# Reading a minibinder interface on a carboxymuconolactone decarboxylase-like protein

The binder covered a largely helical surface of its target, a carboxymuconolactone decarboxylase-like domain-containing protein from the Terrabacteria group. Nonpolar side chains formed the middle of this surface, and acidic ones lined its rim.

Target sequence: MTTQAPERTLGAIAHGDAPVFEEIVQMHLDTLERSGLDERTYHLVRLAALVAVDSAPASYLMNLAAAQEAGLTAADAQGVTTAIAPIVGSARVVSAAGNVLRALGLDEILNENPE

Starting binder, 92 residues: SVTAQDVIEAGREAAENYDDELVRRAIRVAREFLRRIERDLDDEFNRRAARRMRILLFQIRMFLREGGPESEIFIRAIIRVLVRLLERVRRR

Here is the predicted structure of the unmutated complex.
């Protein structure tokens, strides 16, 4: 297998011509079935992992679309962050909160601070 | 009525000539086709295809809202996956 040089791979990414991203998108569609987990457990575990590794916003968007489709709620997200806060630290949880809400399509909450 | 081919064409156009309005048009076309499939679900292939379409369309919508050059890259990739899915649906 001949892999492209890093600078050419980065150039392809910049032009939106990056087959590797298509593979990643496809993998996200397939992983639930291969995990053997029930769907709710699957999404809670993945949310915990995203927060724990301090994921970039794009990673939340990519990974949590299936969770939104499955009906994961703000309460579910709160439960996960509460559960892992003693492990990952409260700063990590605070950093993640906005990204989680945006990725689940629940970010109207971020704008609901009345005076 | 909207066909799988209509989605494929709208998706390819949006991915090739990227523009927010072309992406939104591709979403609208795909959602109309999805509504048709959801009325005629009769086997696992069609049910899985519909679920995958819903996920892909949600991803596109969220990246559009996020914006920026990184979002464009992901949107193009997601649309190409959607097009490949619809090519399989068309072949059925």
């Amino acid at each position: 297998m001949t892999t492209q040089a890093p600078e050419r791979t980065l150039g392809a990414i910049a032009h939106g011509d990056a087959p590797v991203f298509e593979e990643i998108v496809q993998m996200h569609l397939d992983t639930l079935e291969r995990s053997g987990l029930d769907e709710r457990t699957y999404h809670l575990v993945r949310l915990a992992a995203l927060v724990a590794v301090d994921s970039a916003p794009a990673s939340y968007l990519m990974n949590l679309a299936a969770a939104q489709e499955a009906g994961l709620t703000a309460a579910d997200a709160q439960g996960v962050t509460t559960a892992i806060a003693p492990i990952v630290g409260s700063a990590r949880v605070v950093s993640a909160a906005g990204n989680v809400l945006r990725a689940l399509g629940l970010d109207e909450i971020l704008n609901e601070n009345p005076e | 009525s909207v066909t799988a081919q209509d989605v494929i064409e709208a998706g390819r156009e949006a991915a090739e000539n990227y523009d927010d309005e072309l992406v939104r048009r591709a979403i609208r076309v795909a959602r109309e086709f999805l509504r048709r499939i959801e009325r005629d679900l009769d086997d696992e292939f069609n049910r899985r295809a519909a679920r995958r379409m819903r996920i892909l369309l949600f991803q596109i919508r969220m990246f559009l809202r996020e914006g920026g050059p990184e979002s464009e890259i992901f949107i193009r990739a997601i649309i190409r996956v959607l097009v490949r899915l619809l090519e399989r649906v068309r072949r059925r």

From binder helices 3 and 4, I55, F63, F74 and I78 met a nonpolar stretch that included target F21, V25, L29, L61 and M62. Around them, binder arginines paired with the target's acids. All structures and binding outcomes described here came from computation, and none was measured.

Each candidate was built on the reference, the best design up to that point, and compared with it.

## 1. R52K + Q59M

In simulations of the complex, R52K + Q59M was predicted to bind about as favorably as the reference, the starting design. On helix 3, lysine kept the positive charge at position 52, along with the contact to target L29 and the salt bridge to target D30. Binder M59 traded a hydrogen bond to the backbone of target M62 for packing against that residue, possibly an even exchange. Neither mutation was kept.

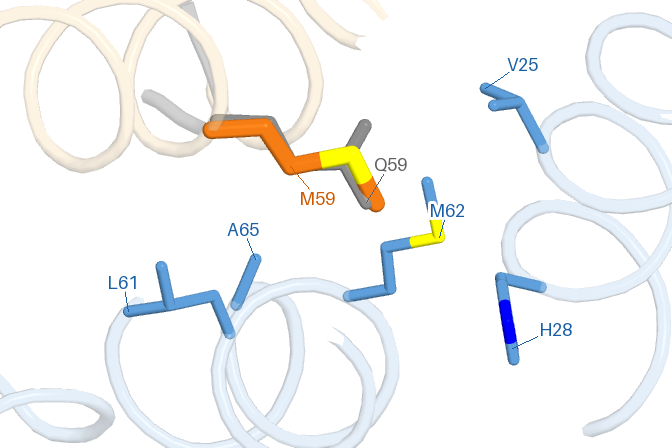
Q59M, with the old side chain in gray, the new one in orange, and target residues including L61, M62 and A65 in blue. These views use one predicted model apiece and draw its polar contacts as dashes; the text follows the consensus of the predictions, so the two can differ.

## 2. I55N + I73Y

The binder with I55N + I73Y was a weaker predicted hit than the reference and was dropped. Binder I55 had nestled among target L29, A65, A66 and E69, while binder I73 on helix 4 had touched target F21. The candidate could not be placed reliably, but a polar amide probably suited the largely nonpolar surroundings of position 55 poorly.

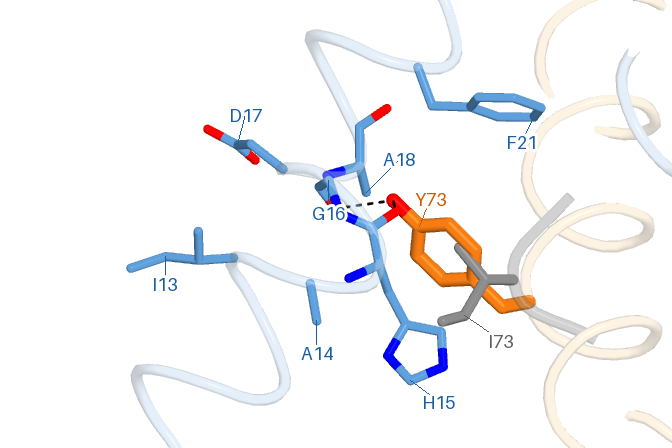
I73Y beside target G16, D17, A18 and F21.

## 3. I55F + R80S

The prediction for I55F + R80S was that binding would probably be compromised, so the reference stood. Phenylalanine kept position 55 nonpolar but may have been too bulky there. On helix 4, serine was probably too short to lie against target E22 as binder R80 had. With no dependable structure, neither explanation could be singled out.

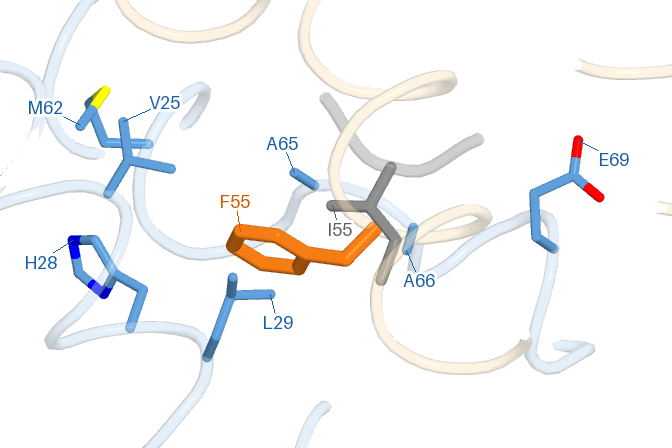
I55F among target L29, A65, A66 and E69.

## 4. E66W + I73W

For predicted binding, E66W + I73W was neutral, and it was not retained. Binder W66 on helix 3 still touched target L61 and also reached target R102, while binder W73 lay against target G16 instead of F21. Elsewhere, binder I55 lost contact with target A65 and A66. The large rings seemed to redistribute the packing without improving it.

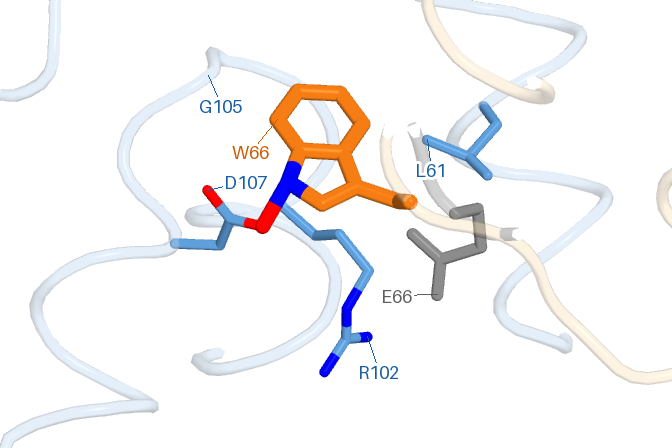
E66W near target L61 and R102, with the old binder overlaid on the new pose.

## 5. R52Q + I55V

In simulation, the R52Q + I55V variant was predicted to bind about as well as the reference, which stayed in place. Uncharged binder Q52 lost the salt bridge to target D30 but still touched target L29. The shorter binder V55 retained only its contact with that same leucine. This suggested that the salt bridge was dispensable and that position 55 tolerated a smaller aliphatic side chain.

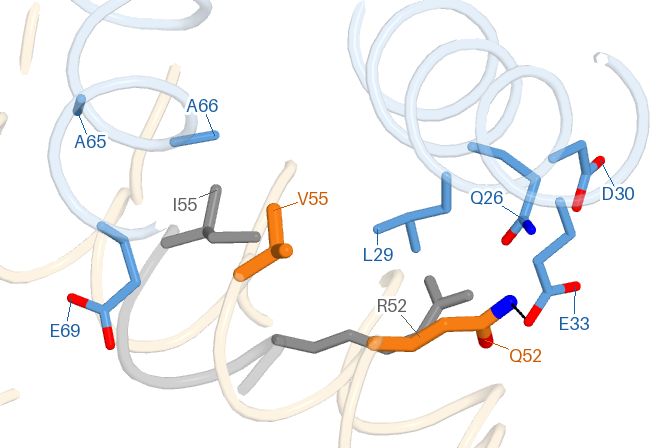
R52Q + I55V with target L29, D30, A65 and A66.

## 6. V81Y + L86A

The binder carrying V81Y + L86A was a stronger predicted hit and became the reference. On helix 4, binder V81 had touched target E22 and V25. Tyrosine left target E22, stretched across target V25, Q26 and L29, and hydrogen-bonded to the glutamine, a natural role for a ring tipped with a hydroxyl. Binder A77 and I78 lost some packing. Binder position 86 made no lasting target contact before or after, but an indirect contribution from L86A could not be excluded.

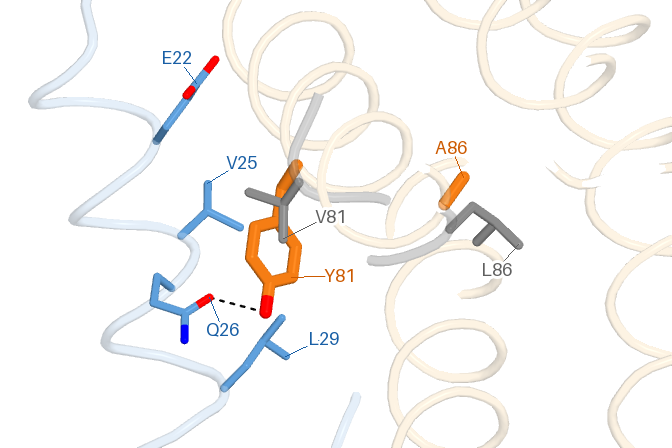
V81Y + L86A, shown with target E22, V25, Q26 and L29.

## 7. F58R + F63L + F74L

With F58R + F63L + F74L, binding was expected to suffer, and the candidate was set aside. Binder R58 gained a salt bridge to target E69. However, binder L63 no longer reached target M62, and binder L74 lost target F21 and A58. Leucine offers less surface than phenylalanine, and the lost packing plausibly outweighed the new charge pair.

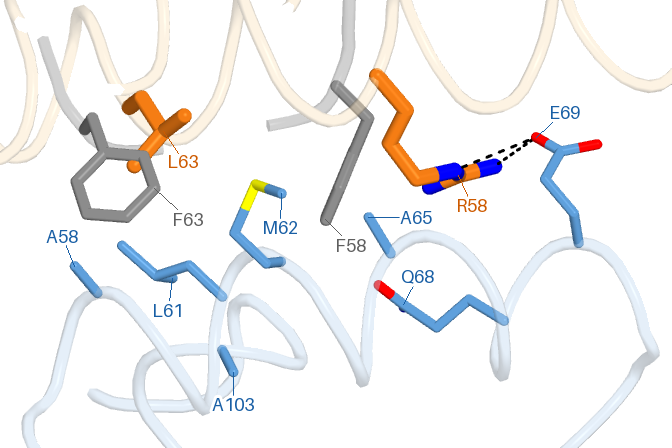
F58R + F63L facing target A58, L61, M62, A65 and E69.

## 8. R51P + E66V

For modelled binding, R51P + E66V was highly detrimental, and it was discarded. Binder R51 had formed a salt bridge with target E39, and binder E66 had rested against target L61. The new arrangement was uncertain. Proline lacks the backbone NH needed for helical hydrogen bonding, so distortion of helix 3 was a reasonable suspicion.

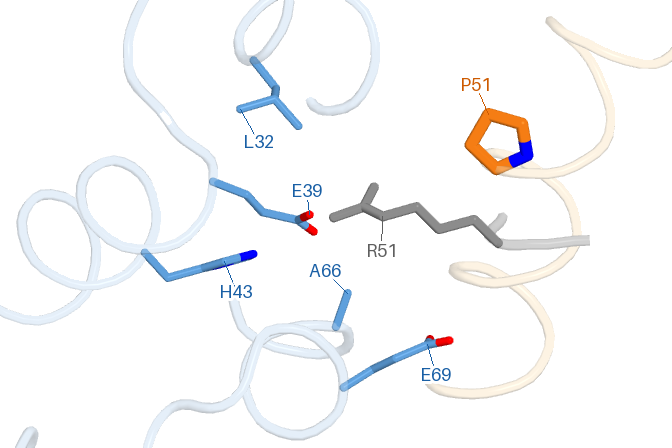
R51P near target L32, E39 and E69.

## 9. R54G + R65S + A77T

In simulations, R54G + R65S + A77T was predicted to bind far less favorably than the reference and went no further. The lost helix 3 arginines, R54 and R65, had paired with target E69 and D107, respectively, and glycine may also have loosened the helix. Threonine added a polar branch where binder A77 had met target F21. No trustworthy structure emerged to separate these effects.

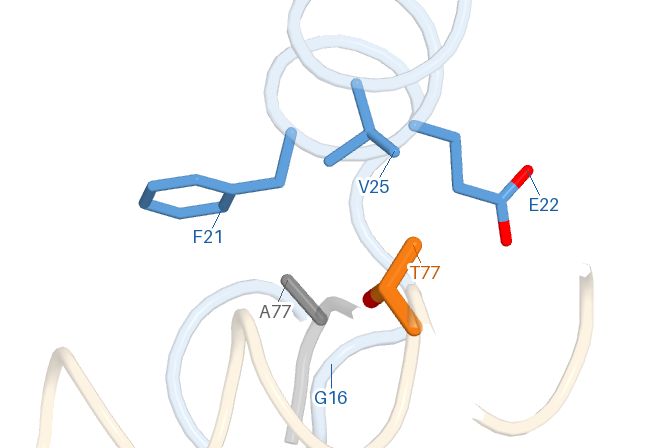
A77T beside target F21, E22 and V25.

## 10. F74Y + I78Q + R80V

The F74Y + I78Q + R80V binder was a much weaker predicted hit, leaving the reference unchanged. Binder F74 and I78 had both pressed against target M62, and binder R80 against target E22. The new contacts could not be established, but burying a hydroxyl and an amide on this nonpolar face of helix 4 would likely have been costly.

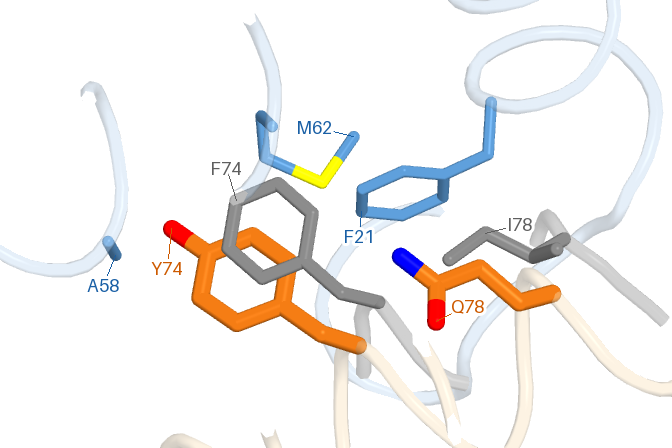
F74Y + I78Q with target F21, A58 and M62.

## 11. I55N + F63I

Binding would probably be severely compromised by I55N + F63I, according to the calculation, so neither mutation was kept. Asparagine again made binder position 55 polar, while isoleucine replaced the binder ring that had spanned target A58, L61 and M62. Both changes may have eroded the nonpolar face of helix 3, although the bound geometry remained unresolved.

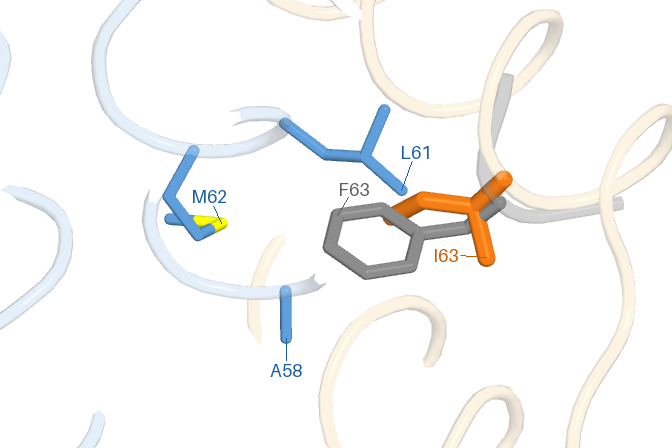
F63I near target A58, L61 and M62, with the variant overlaid on the earlier design's pose.

## 12. F63V + R65V + I78D

For computed binding, F63V + R65V + I78D was strongly detrimental, and the reference held. Binder position 63 again lost its ring. Valine could reproduce neither binder R65's salt bridge to target D107 nor its hydrogen bond to the backbone of target R102. Aspartate put a charge where binder I78 had met target M62. Any of these could have mattered, and no reliable placement was found.

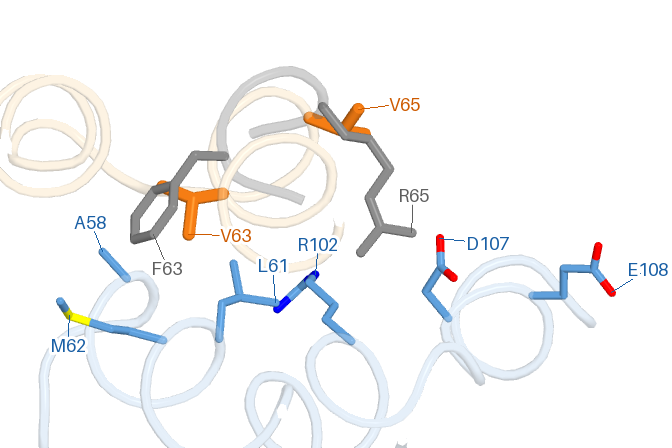
F63V + R65V with target L61, M62, R102 and D107.

## 13. R54N + R65E + Y81T

In the simulated complex, R54N + R65E + Y81T was predicted to bind less favorably than the reference and was not adopted. Binder position 54 lost the charge that had paired with target E69, and binder E65 may have repelled target D107. Threonine also lacked the reach of binder Y81. These remained inferences, since the candidate's position on the target was uncertain.

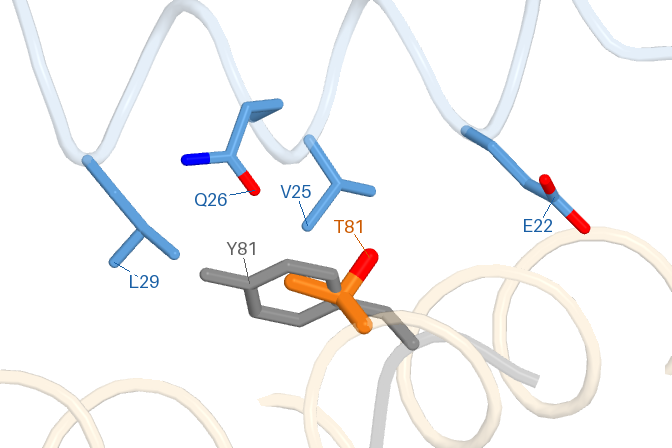
Y81T beside target E22, V25, Q26 and L29.

## 14. R52H + Y81V

The binder with R52H + Y81V was a far stronger predicted hit and became the reference, with L86A carried along. Binder R52 had paired with target D30, whereas H52 lay against target L29 and E33 and hydrogen-bonded to the latter. Nearby, binder R51 moved its salt bridge from target E39 to E33 and touched target L32, while binder R48 added packing against target E33.

Binder position 81 returned to valine, touching target E22, V25 and Q26 without the hydrogen bond. Tyrosine was therefore not essential there. The network around target E33 was a plausible source of the gain, although R52H was never tested alone.

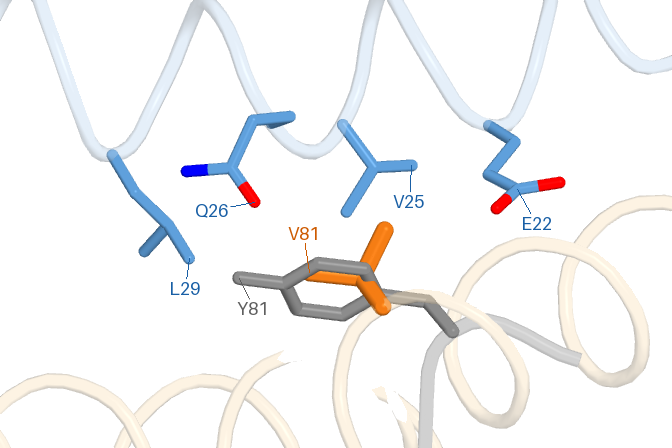
Y81V with target E22, V25, Q26 and L29.

## 15. F58A + M62A + E72R

With F58A + M62A + E72R, binding was expected to improve, and all three mutations entered the reference. On helix 3, binder A58 still touched target A65 and E69 but gave up target Q68. Binder position 62 only grazed the target in either form, and position 72 on helix 4 made no sustained contact. The contacts did not explain the gain. Alanine's preference for helices, or added positive charge facing an acidic target, might have helped.

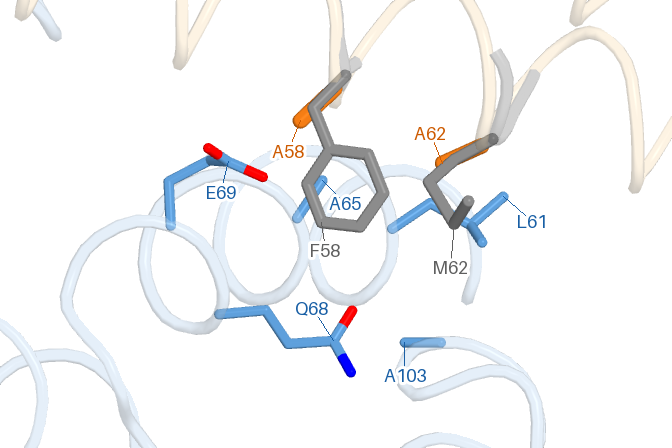
Binder mutations F58A + M62A near target L61, A65, Q68 and E69.

## 16. H52Y + A77L

For predicted binding, H52Y + A77L was very detrimental, and it was rejected. Binder Y52 still touched target L29 but hydrogen-bonded to target D30 instead of E33, and binder R48 lost its packing against target E33. Binder L77 newly reached target V25, while binder I73 and I78 lost target F21 and V25, respectively. The larger side chains may have disturbed their neighbors' fit at both sites.

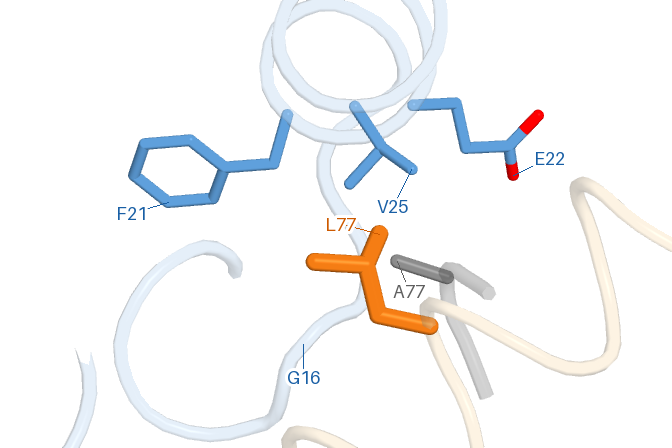
A77L among target G16, F21, E22 and V25.

## What this target wanted from a binder

The best design was candidate 15, which differed from the start by R52H + F58A + M62A + E72R + L86A. Its predicted binding was far better than that of the starting design, and its interface was modelled with confidence.

Final sequence: SVTAQDVIEAGREAAENYDDELVRRAIRVAREFLRRIERDLDDEFNRRAARHMRILLAQIRAFLREGGPESRIFIRAIIRVLVRLAERVRRR

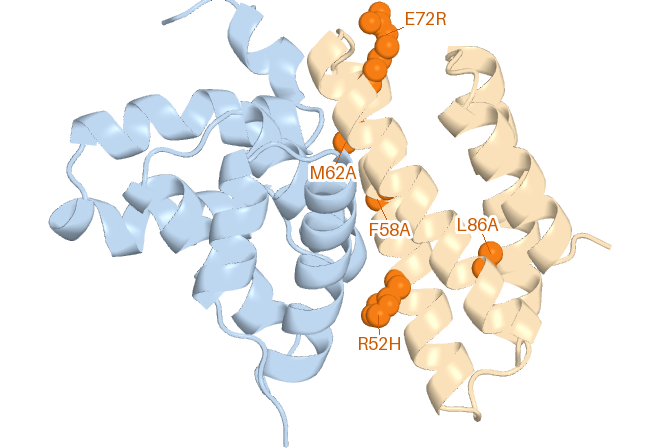
The whole final complex, with the target in pale blue, the binder in pale orange, and side chains that differ from the start as orange spheres.

The predictions favored a nonpolar center, with phenylalanines at binder positions 63 and 74 over target A58 and M62, isoleucine at binder position 78, and isoleucine or valine at binder position 55 against target L29. Small side chains sufficed nearby: alanine at binder positions 58, 62 and 77, and valine at 81.

At the acidic rim, they favored binder H52 with R48 and R51 around target E33. The best design also kept binder R80 and R84 opposite target E22 and E23, and binder R65 hydrogen-bonded to the target backbone.

The changes to avoid, judging by the predictions, were polar or charged groups in the center, smaller replacements for the central rings, extra bulk at binder positions 55 and 77, proline or glycine in helix 3, and loss of binder R65. Because every candidate combined mutations, each of these preferences remained an inference.